Designing a minibinder against a Desulfatiglans response regulator receiver domain

The target is a putative response regulator receiver domain protein from Desulfatiglans.

Target sequence: MGEHPSVKVLIVEKSAEISQTLKSILEKRGFDISMEPGAEKGLQLLKEGGVALAFAGSTEEGIPTLELMRKIVMQSPMTSLILISELGNEELHEKAEGYGILGNIRPQAPTDGLDELIDTFDNIHKTLRTRK

Starting binder sequence: NEKEKERLFKLIWQLDDAIRMLRFFASQDDEQKEAAEGQAELLEKLKEKLKKKSSKKSEEKAEKALREAFAYLRNGNGAEDLDEEILEVIEEV

A model of the two together, with the target as the first chain:
Amino acid sequence: MGEHPSVKVLIVEKSAEISQTLKSILEKRGFDISMEPGAEKGLQLLKEGGVALAFAGSTEEGIPTLELMRKIVMQSPMTSLILISELGNEELHEKAEGYGILGNIRPQAPTDGLDELIDTFDNIHKTLRTRK
Amino acid sequence: NEKEKERLFKLIWQLDDAIRMLRFFASQDDEQKEAAEGQAELLEKLKEKLKKKSSKKSEEKAEKALREAFAYLRNGNGAEDLDEEILEVIEEV
């Protein structure tokens, strides 16, 4: 159960309700969670390295979510990203192309689809290392 | 339908995620540059095929290539023996 290494996850989101909900679920999955309501400190933590997965939503600075997306993937190219946004799938398809995200969750229902995205991250990043 | 479009968009987004990582890895490692760029080019071709005309078979091949790309990134040598089915898709494109 607890034999896999702790994987660092960063949550950049000003809503404590959303952040704590995500943290609770991710900790049960064995992740090591950092939470930052502000984009500046979130980006500083990413610069230190070792963050494999990030969630990016609303920030204290009020930076547009797509701008935060671009900053994260450009500054930390080895970090996978899940957006927390109300953006529709067609807008995300257009605006996220070329940058790369794992998916998007809704701020009003942040657990909807979350388990599937976490499973996707695990399957892509962990299970592909096994030699079968 | 809307569920199939959502699944396709997610797959395309995730291919872009892997492509970004592969190109960054290529920029940081001269010995792996050619292999990592080759992997990124494979995923780019699979993405473009999906955007033009997706099918269950092409989606499955892209998903497999995506998993192998991440295995390569985590290990640095896990995707050297690409699946023959994935190579066939590249040759057809």

None of these binders has been made or tested, so every structure and binding effect described here is a prediction.

1. What does W13S+K51A do to the starting binder? Prediction: it is strongly deleterious, and no reliable complex emerges. In the starting design, Trp13 of the binder's first helix lies against the target's Leu92, His93, Ile101 and Gly103, while Lys51 of its second helix forms a salt bridge with target Glu97. Serine is too small to cover that patch and alanine has no charge, so either loss could be responsible. The starting design remains the current lead.

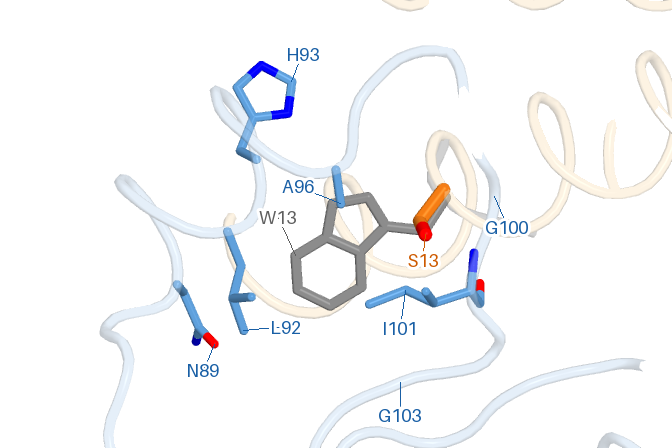
W13S, overlaid on the earlier pose, with the old side chain in gray, the new one in orange and target residues including Leu92, His93 and Ile101 in blue. Throughout, dashed lines are the polar contacts of just the one model drawn; only those that persist from model to model count as bonds in the text.

2. How does the binder fare with M21L+N75W? Prediction: computed binding goes down sharply, and the pose becomes uncertain. The binder's Met21, in the first helix, rests against target Met78, Ser80 and His125, whereas its Asn75, in the third, only grazes target Arg131. Branched leucine may fit poorly where flexible methionine sat, or tryptophan may be too bulky at the edge; this candidate cannot separate the two.

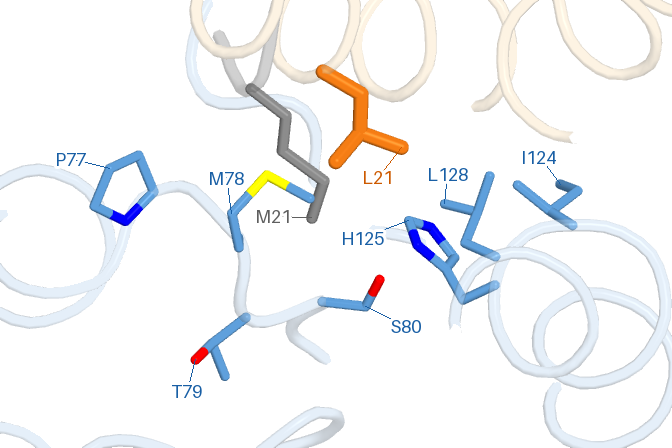
M21L beside target Met78, Ser80 and His125.

3. What follows from E6T+R20F, both in the first helix? Prediction: the pair is very harmful, leaving no dependable pose. The binder's Glu6 has only slight contact with target Asn89. Its Arg20, however, lies along target Val73 and Pro77 and hydrogen-bonds to the backbone of Pro77, Thr79, Tyr99 and Gly100. Phenylalanine cannot donate those bonds, which makes R20F the likelier cause, though it is not isolated here.

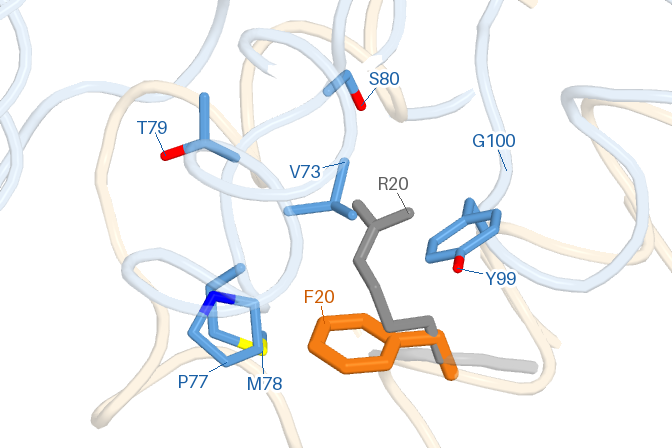
R20F, overlaid on the earlier pose, among target Val73, Pro77, Thr79, Tyr99 and Gly100.

4. What about R20Y on its own? Prediction: it is strongly deleterious, with no trustworthy placement of the binder. Arginine's guanidinium group can donate hydrogen bonds to several backbone carbonyls at once. A single hydroxyl on a rigid ring probably cannot engage the target's loops in the same way.

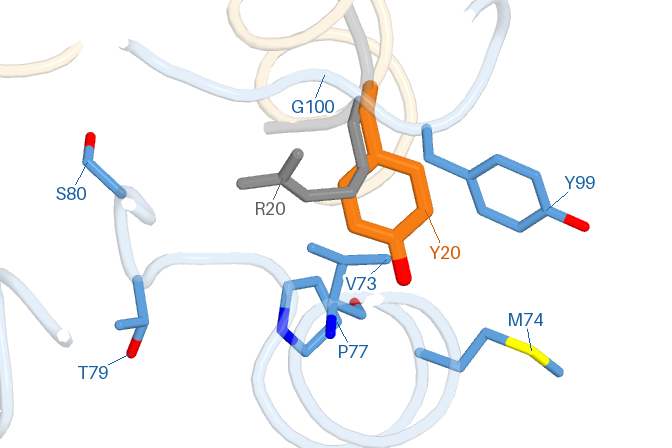
R20Y, overlaid on the earlier pose, near target Pro77, Thr79, Tyr99 and Gly100.

5. How does R67E+L73Q, in the third helix, compare with the current lead? Prediction: it is neutral. Neither original binder residue holds a lasting contact with the target. Glu67 comes to rest against target Asn123 and Gln73 stays unengaged, so these positions seem peripheral in this design. The edits are not kept.

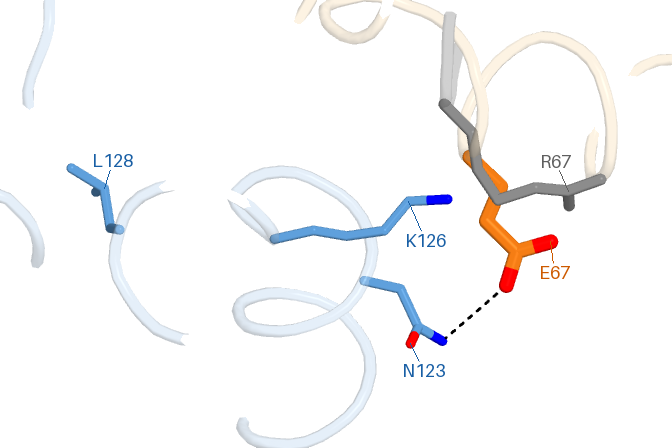
R67E near target Asn123, Lys126 and Leu128.

6. What happens with R20Y+M21Y? Prediction: computed binding falls steeply, and the binder finds no clear position. The edits replace the binder arginine that bonds to the target's backbone and the methionine beside target Met78. R20Y alone is already this damaging, so we learn only that Tyr21 does not rescue it.

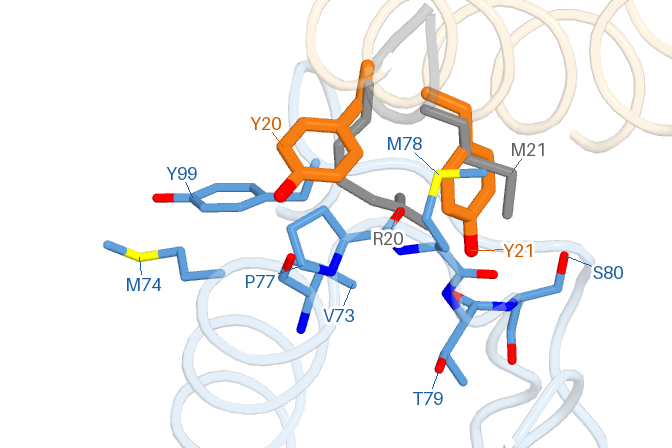
R20Y+M21Y, overlaid on the earlier pose, beside target Pro77, Met78, Ser80 and Tyr99.

7. How does R20M fare? Prediction: it is very harmful, and the complex cannot be modelled reliably. Methionine is long and flexible like arginine, but has neither its charge nor its hydrogen-bond donors. Taken with the aromatic replacements, this suggests that the target's loops need arginine's polar tip, and that filling the space beside target Val73 and Pro77 is not enough.

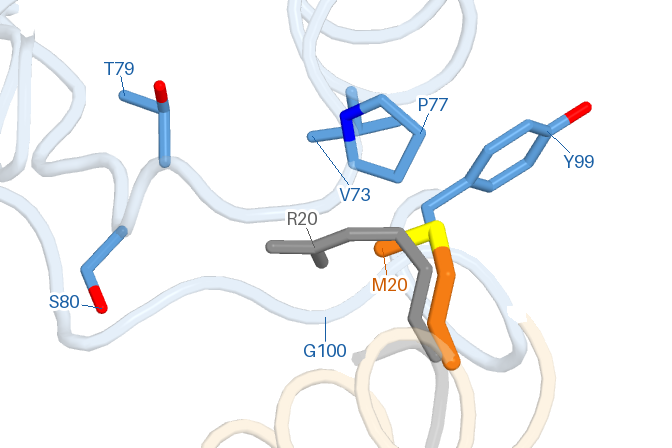
R20M, overlaid on the earlier pose, among target Val73, Pro77, Thr79 and Gly100.

8. What does Q14I do in the first helix? Prediction: it is beneficial. The binder's Gln14 leans on target Leu102 and hydrogen-bonds to its backbone. Ile14 gives up that bond and lightly touches target Ile101, Leu102 and Thr120. A nonpolar side chain may suit these largely hydrophobic neighbors better, although such light contacts do not fully explain the gain. This candidate becomes the current lead, and Q14I is carried forward.

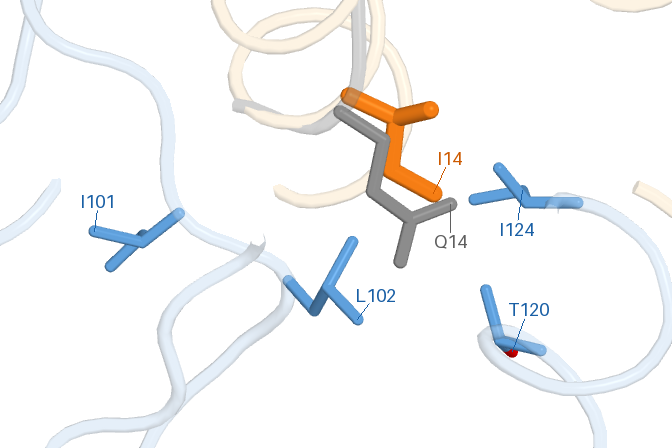
Q14I beside target Ile101, Leu102 and Thr120.

9. With Ile14 in place, what is the effect of M21F? Prediction: computed binding goes down by a large margin. In the current lead, the binder's Met21 meets target Met78 and Ser80. Phe21 keeps Met78, leaves Ser80 and reaches Pro77 and Leu128. New hydrophobic contacts need not mean a better fit, and the rigid ring may sit awkwardly where methionine can bend.

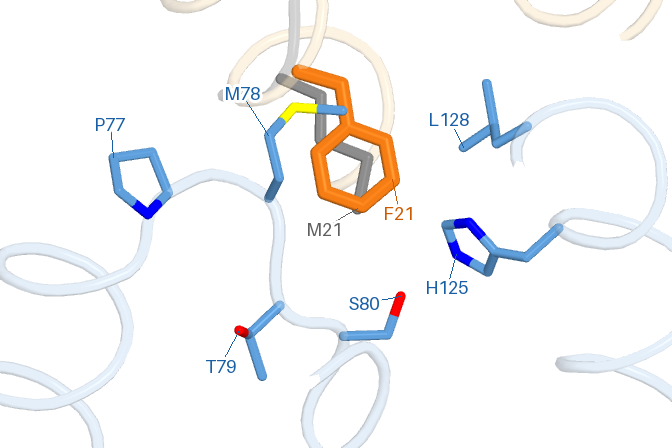
M21F among target Pro77, Met78, Ser80 and Leu128.

10. How does the current lead respond to F70L+I86V? Prediction: the combination is strongly deleterious. In the binder's third helix, Phe70 sits against target Ile124, and Leu70 touches both Ile124 and Leu128. Position 86, in the fourth helix, makes no persistent target contact with either side chain. Elsewhere, the binder's Phe9 loses touch with target Glu90. These small shifts hardly account for the drop; a missing ring or looser packing within the binder might.

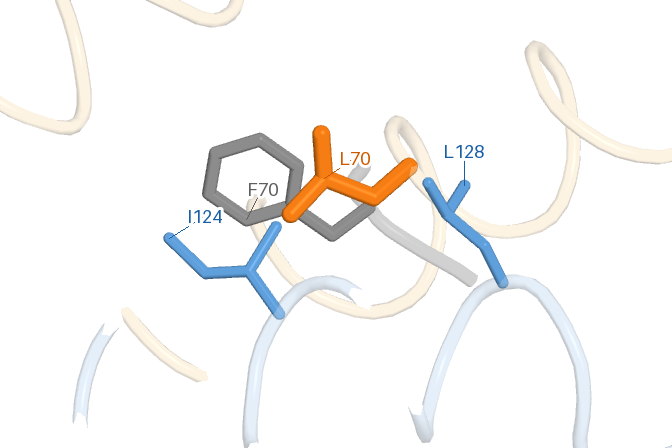
F70L beside target Ile124 and Leu128.

11. And what of E6A+F70Y? Prediction: the pair is helpful. The binder's Ala6 just brushes target Asn89, as Glu6 does. Tyr70 preserves the contact with target Ile124 and extends to Thr127, and the binder's Lys10 gains a hydrogen bond to target Thr120. Tyrosine may suit a partly polar edge, and alanine generally stabilizes helices, but neither edit can take the credit alone. Both join Q14I in the current lead.

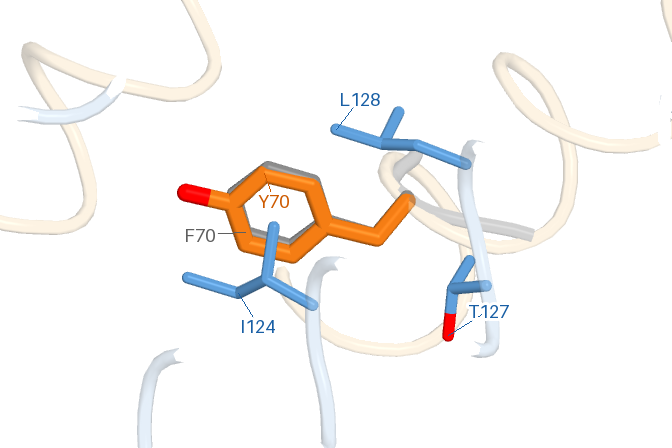
F70Y beside target Ile124, Thr127 and Leu128.

12. What comes of D17L+E48I? Prediction: computed binding drops heavily. The binder's Asp17, in the first helix, hydrogen-bonds to target Ser80 and lies against Gly100. Leu17 touches Ser80, Gly100 and Leu102 but cannot make that bond. In the binder's second helix, Glu48 sits near the like-charged target Glu97, and Ile48 has no stable target contact. Removing that apparent repulsion does not make up for what the pair costs.

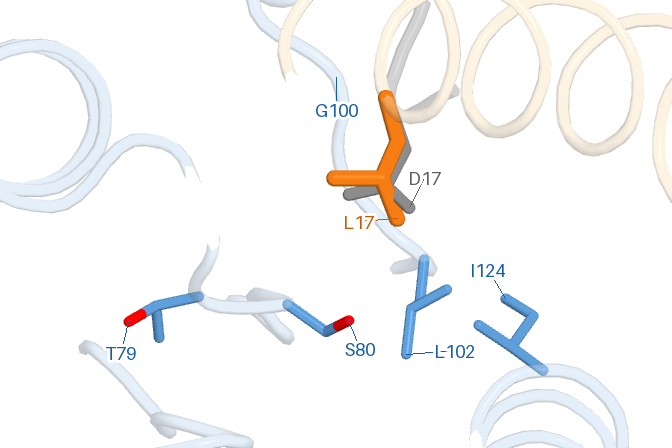
D17L among target Ser80, Gly100 and Leu102.

13. What does F24L do in the first helix? Prediction: it is very harmful, and no convincing pose remains. The binder's Phe24 covers Pro77 and Met78 in a target loop. Aromatic rings pair well with both proline and methionine, and leucine, though hydrophobic, probably lacks the broad, flat face that this spot needs.

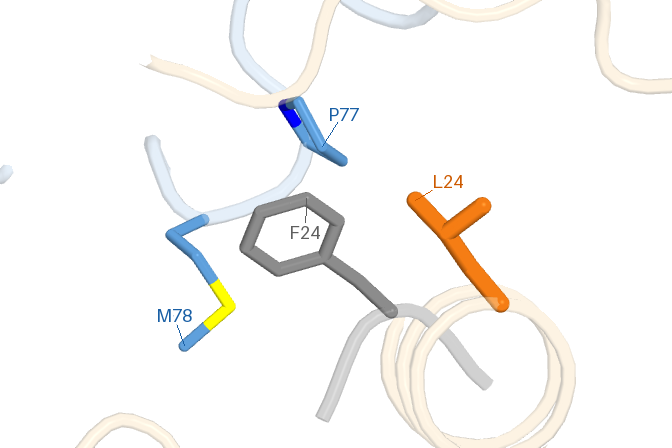
F24L beside target Pro77 and Met78.

14. What does D17L do by itself? Prediction: it is deleterious. The binder's Leu17 touches target Gly100 and Leu102, but the hydrogen bond to Ser80 is gone and the binder's Ile14 no longer rests on Leu102. A polar partner for Ser80 appears to be worth more than extra hydrophobic bulk. The loss is milder than with D17L+E48I, which suggests that E48I adds a cost of its own.

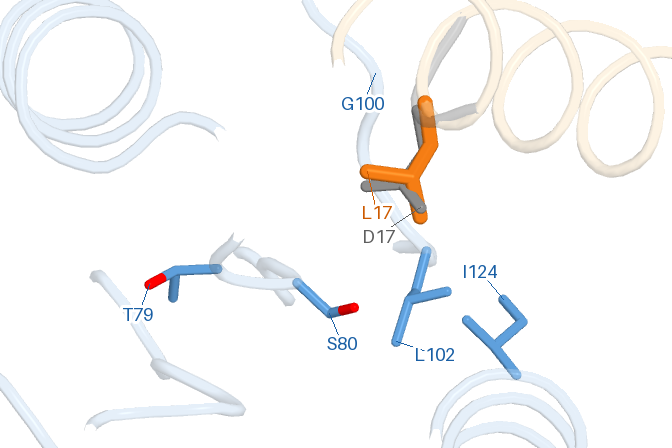
D17L near target Ser80, Gly100 and Leu102.

15. How does F9V+R74Y compare with the current lead? Prediction: computed binding goes down. In the binder's first helix, Phe9 spans target Asn89, Glu90 and His93, while the smaller Val9 reaches only His93. In the third helix, Arg74 lies along target Thr127, Leu128, Thr130 and Arg131, hydrogen-bonding to Thr130 and the Thr127 backbone. Tyr74 loses those bonds and the Thr130 contact. The binder's Trp13 picks up target Ala96, while its Tyr70 leaves Thr127. Either edit could explain the decline.

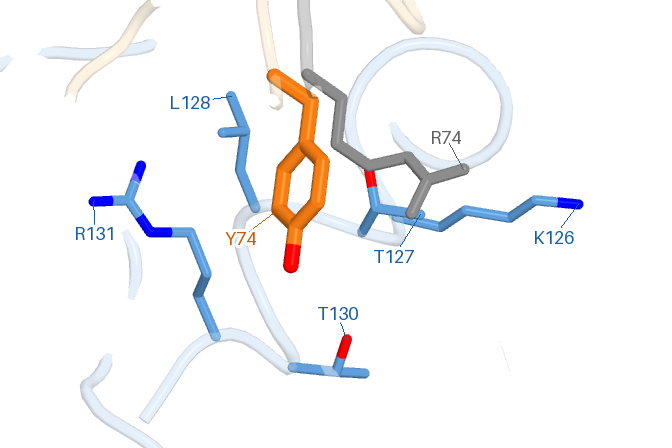
R74Y beside target Thr127, Leu128, Thr130 and Arg131.

16. What results from D16L+N75D? Prediction: the pair is strongly deleterious, and the binder's placement becomes unreliable. Asp16, in the binder's first helix, nestles against target Gly98 and hydrogen-bonds to its backbone, which a leucine side chain cannot do. The binder's Asn75 has no regular target contact in the current lead. D16L is therefore the stronger suspect, though the new charge at position 75 may contribute.

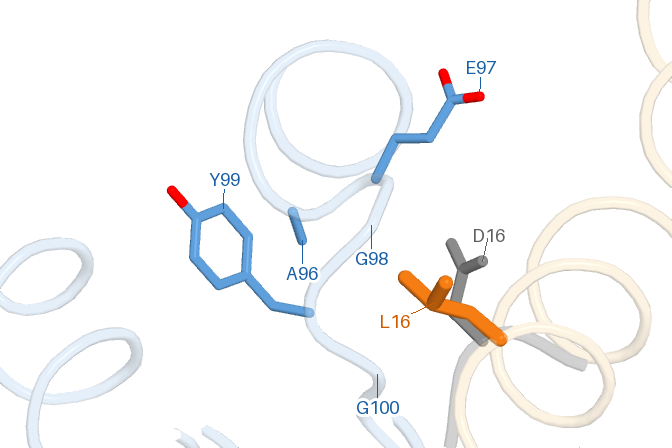
D16L, overlaid on the earlier pose, beside target Glu97, Gly98 and Tyr99.

17. What is the effect of N75R? Prediction: it is harmless but brings no gain. Like asparagine, arginine at this binder position finds no lasting partner on the target. The binder's Arg74 adds a hydrogen bond to target Thr127 while its Tyr70 loses contact with that residue, apparently a minor rearrangement at the rim. The current lead is unchanged.

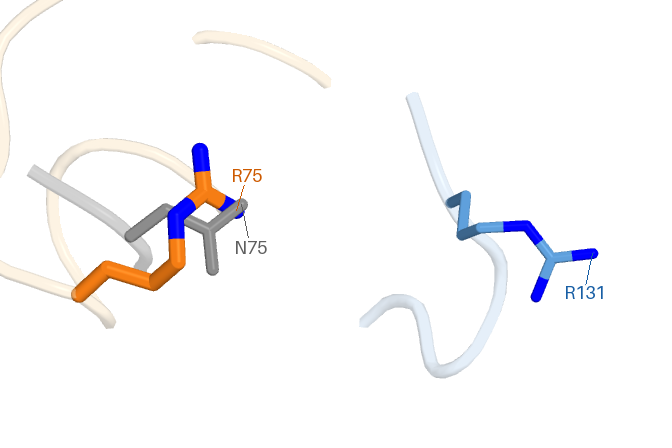
N75R near target Arg131.

18. What does R74M do? Prediction: it is neutral. The binder gives up Arg74's hydrogen bonds and its contacts with target Thr127, Leu128, Thr130 and Arg131. Met74 merely skims target Ile124, and the binder's Tyr70 again leaves Thr127. Those interactions look extensive but seem dispensable, perhaps because the target's tail is mobile and exposed to water. This points toward F9V as the trouble in F9V+R74Y, although tyrosine at 74 may behave differently from methionine. The edit is not kept.

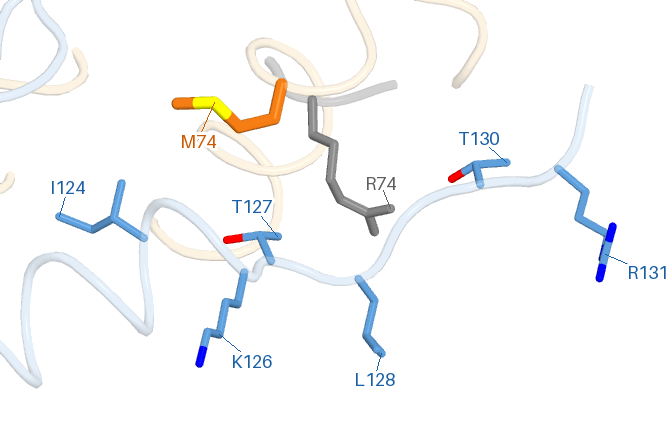
R74M near target Ile124, Thr127, Leu128 and Arg131.

The best design overall carries E6A+Q14I+F70Y. It is predicted to bind far better than the starting binder, and its interface is modelled with confidence.

Final binder sequence: NEKEKARLFKLIWILDDAIRMLRFFASQDDEQKEAAEGQAELLEKLKEKLKKKSSKKSEEKAEKALREAYAYLRNGNGAEDLDEEILEVIEEV

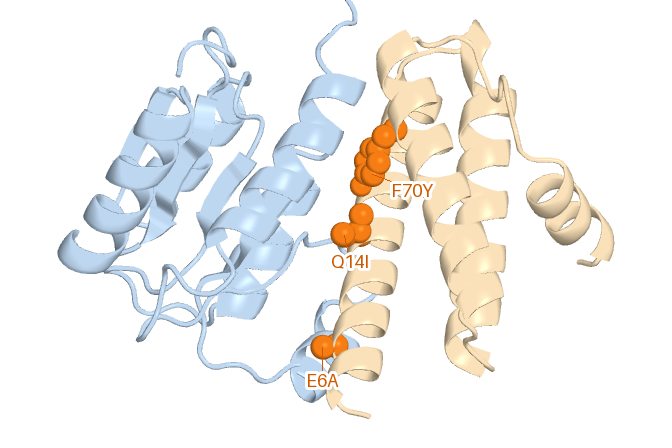
The whole final complex, with the target in pale blue, the binder in pale orange and the side chains that differ from the start as orange spheres.

The predictions favor a binder whose first helix carries most of the interface. They most clearly favor arginine at binder position 20, bonding to the backbone of the target's loops, along with phenylalanine at 24 over target Pro77 and Met78, flexible methionine at 21, and aspartate at 17 facing target Ser80. At binder position 14, nonpolar isoleucine is preferred to glutamine beside target Leu102.

With less certainty, since these positions change only in paired edits, the predictions favor keeping the binder's Phe9 and Trp13 around target His93, Asp16 at target Gly98 and Lys51 opposite target Glu97. The same caution applies to an aromatic ring at binder position 70 against target Ile124, best as tyrosine together with Ala6. Binder positions 67, 73, 74 and 75 each tolerate at least one replacement without a predicted gain. The changes to avoid are trading the central polar anchors for hydrophobic side chains, shrinking the aromatic residues and putting a rigid ring at position 21.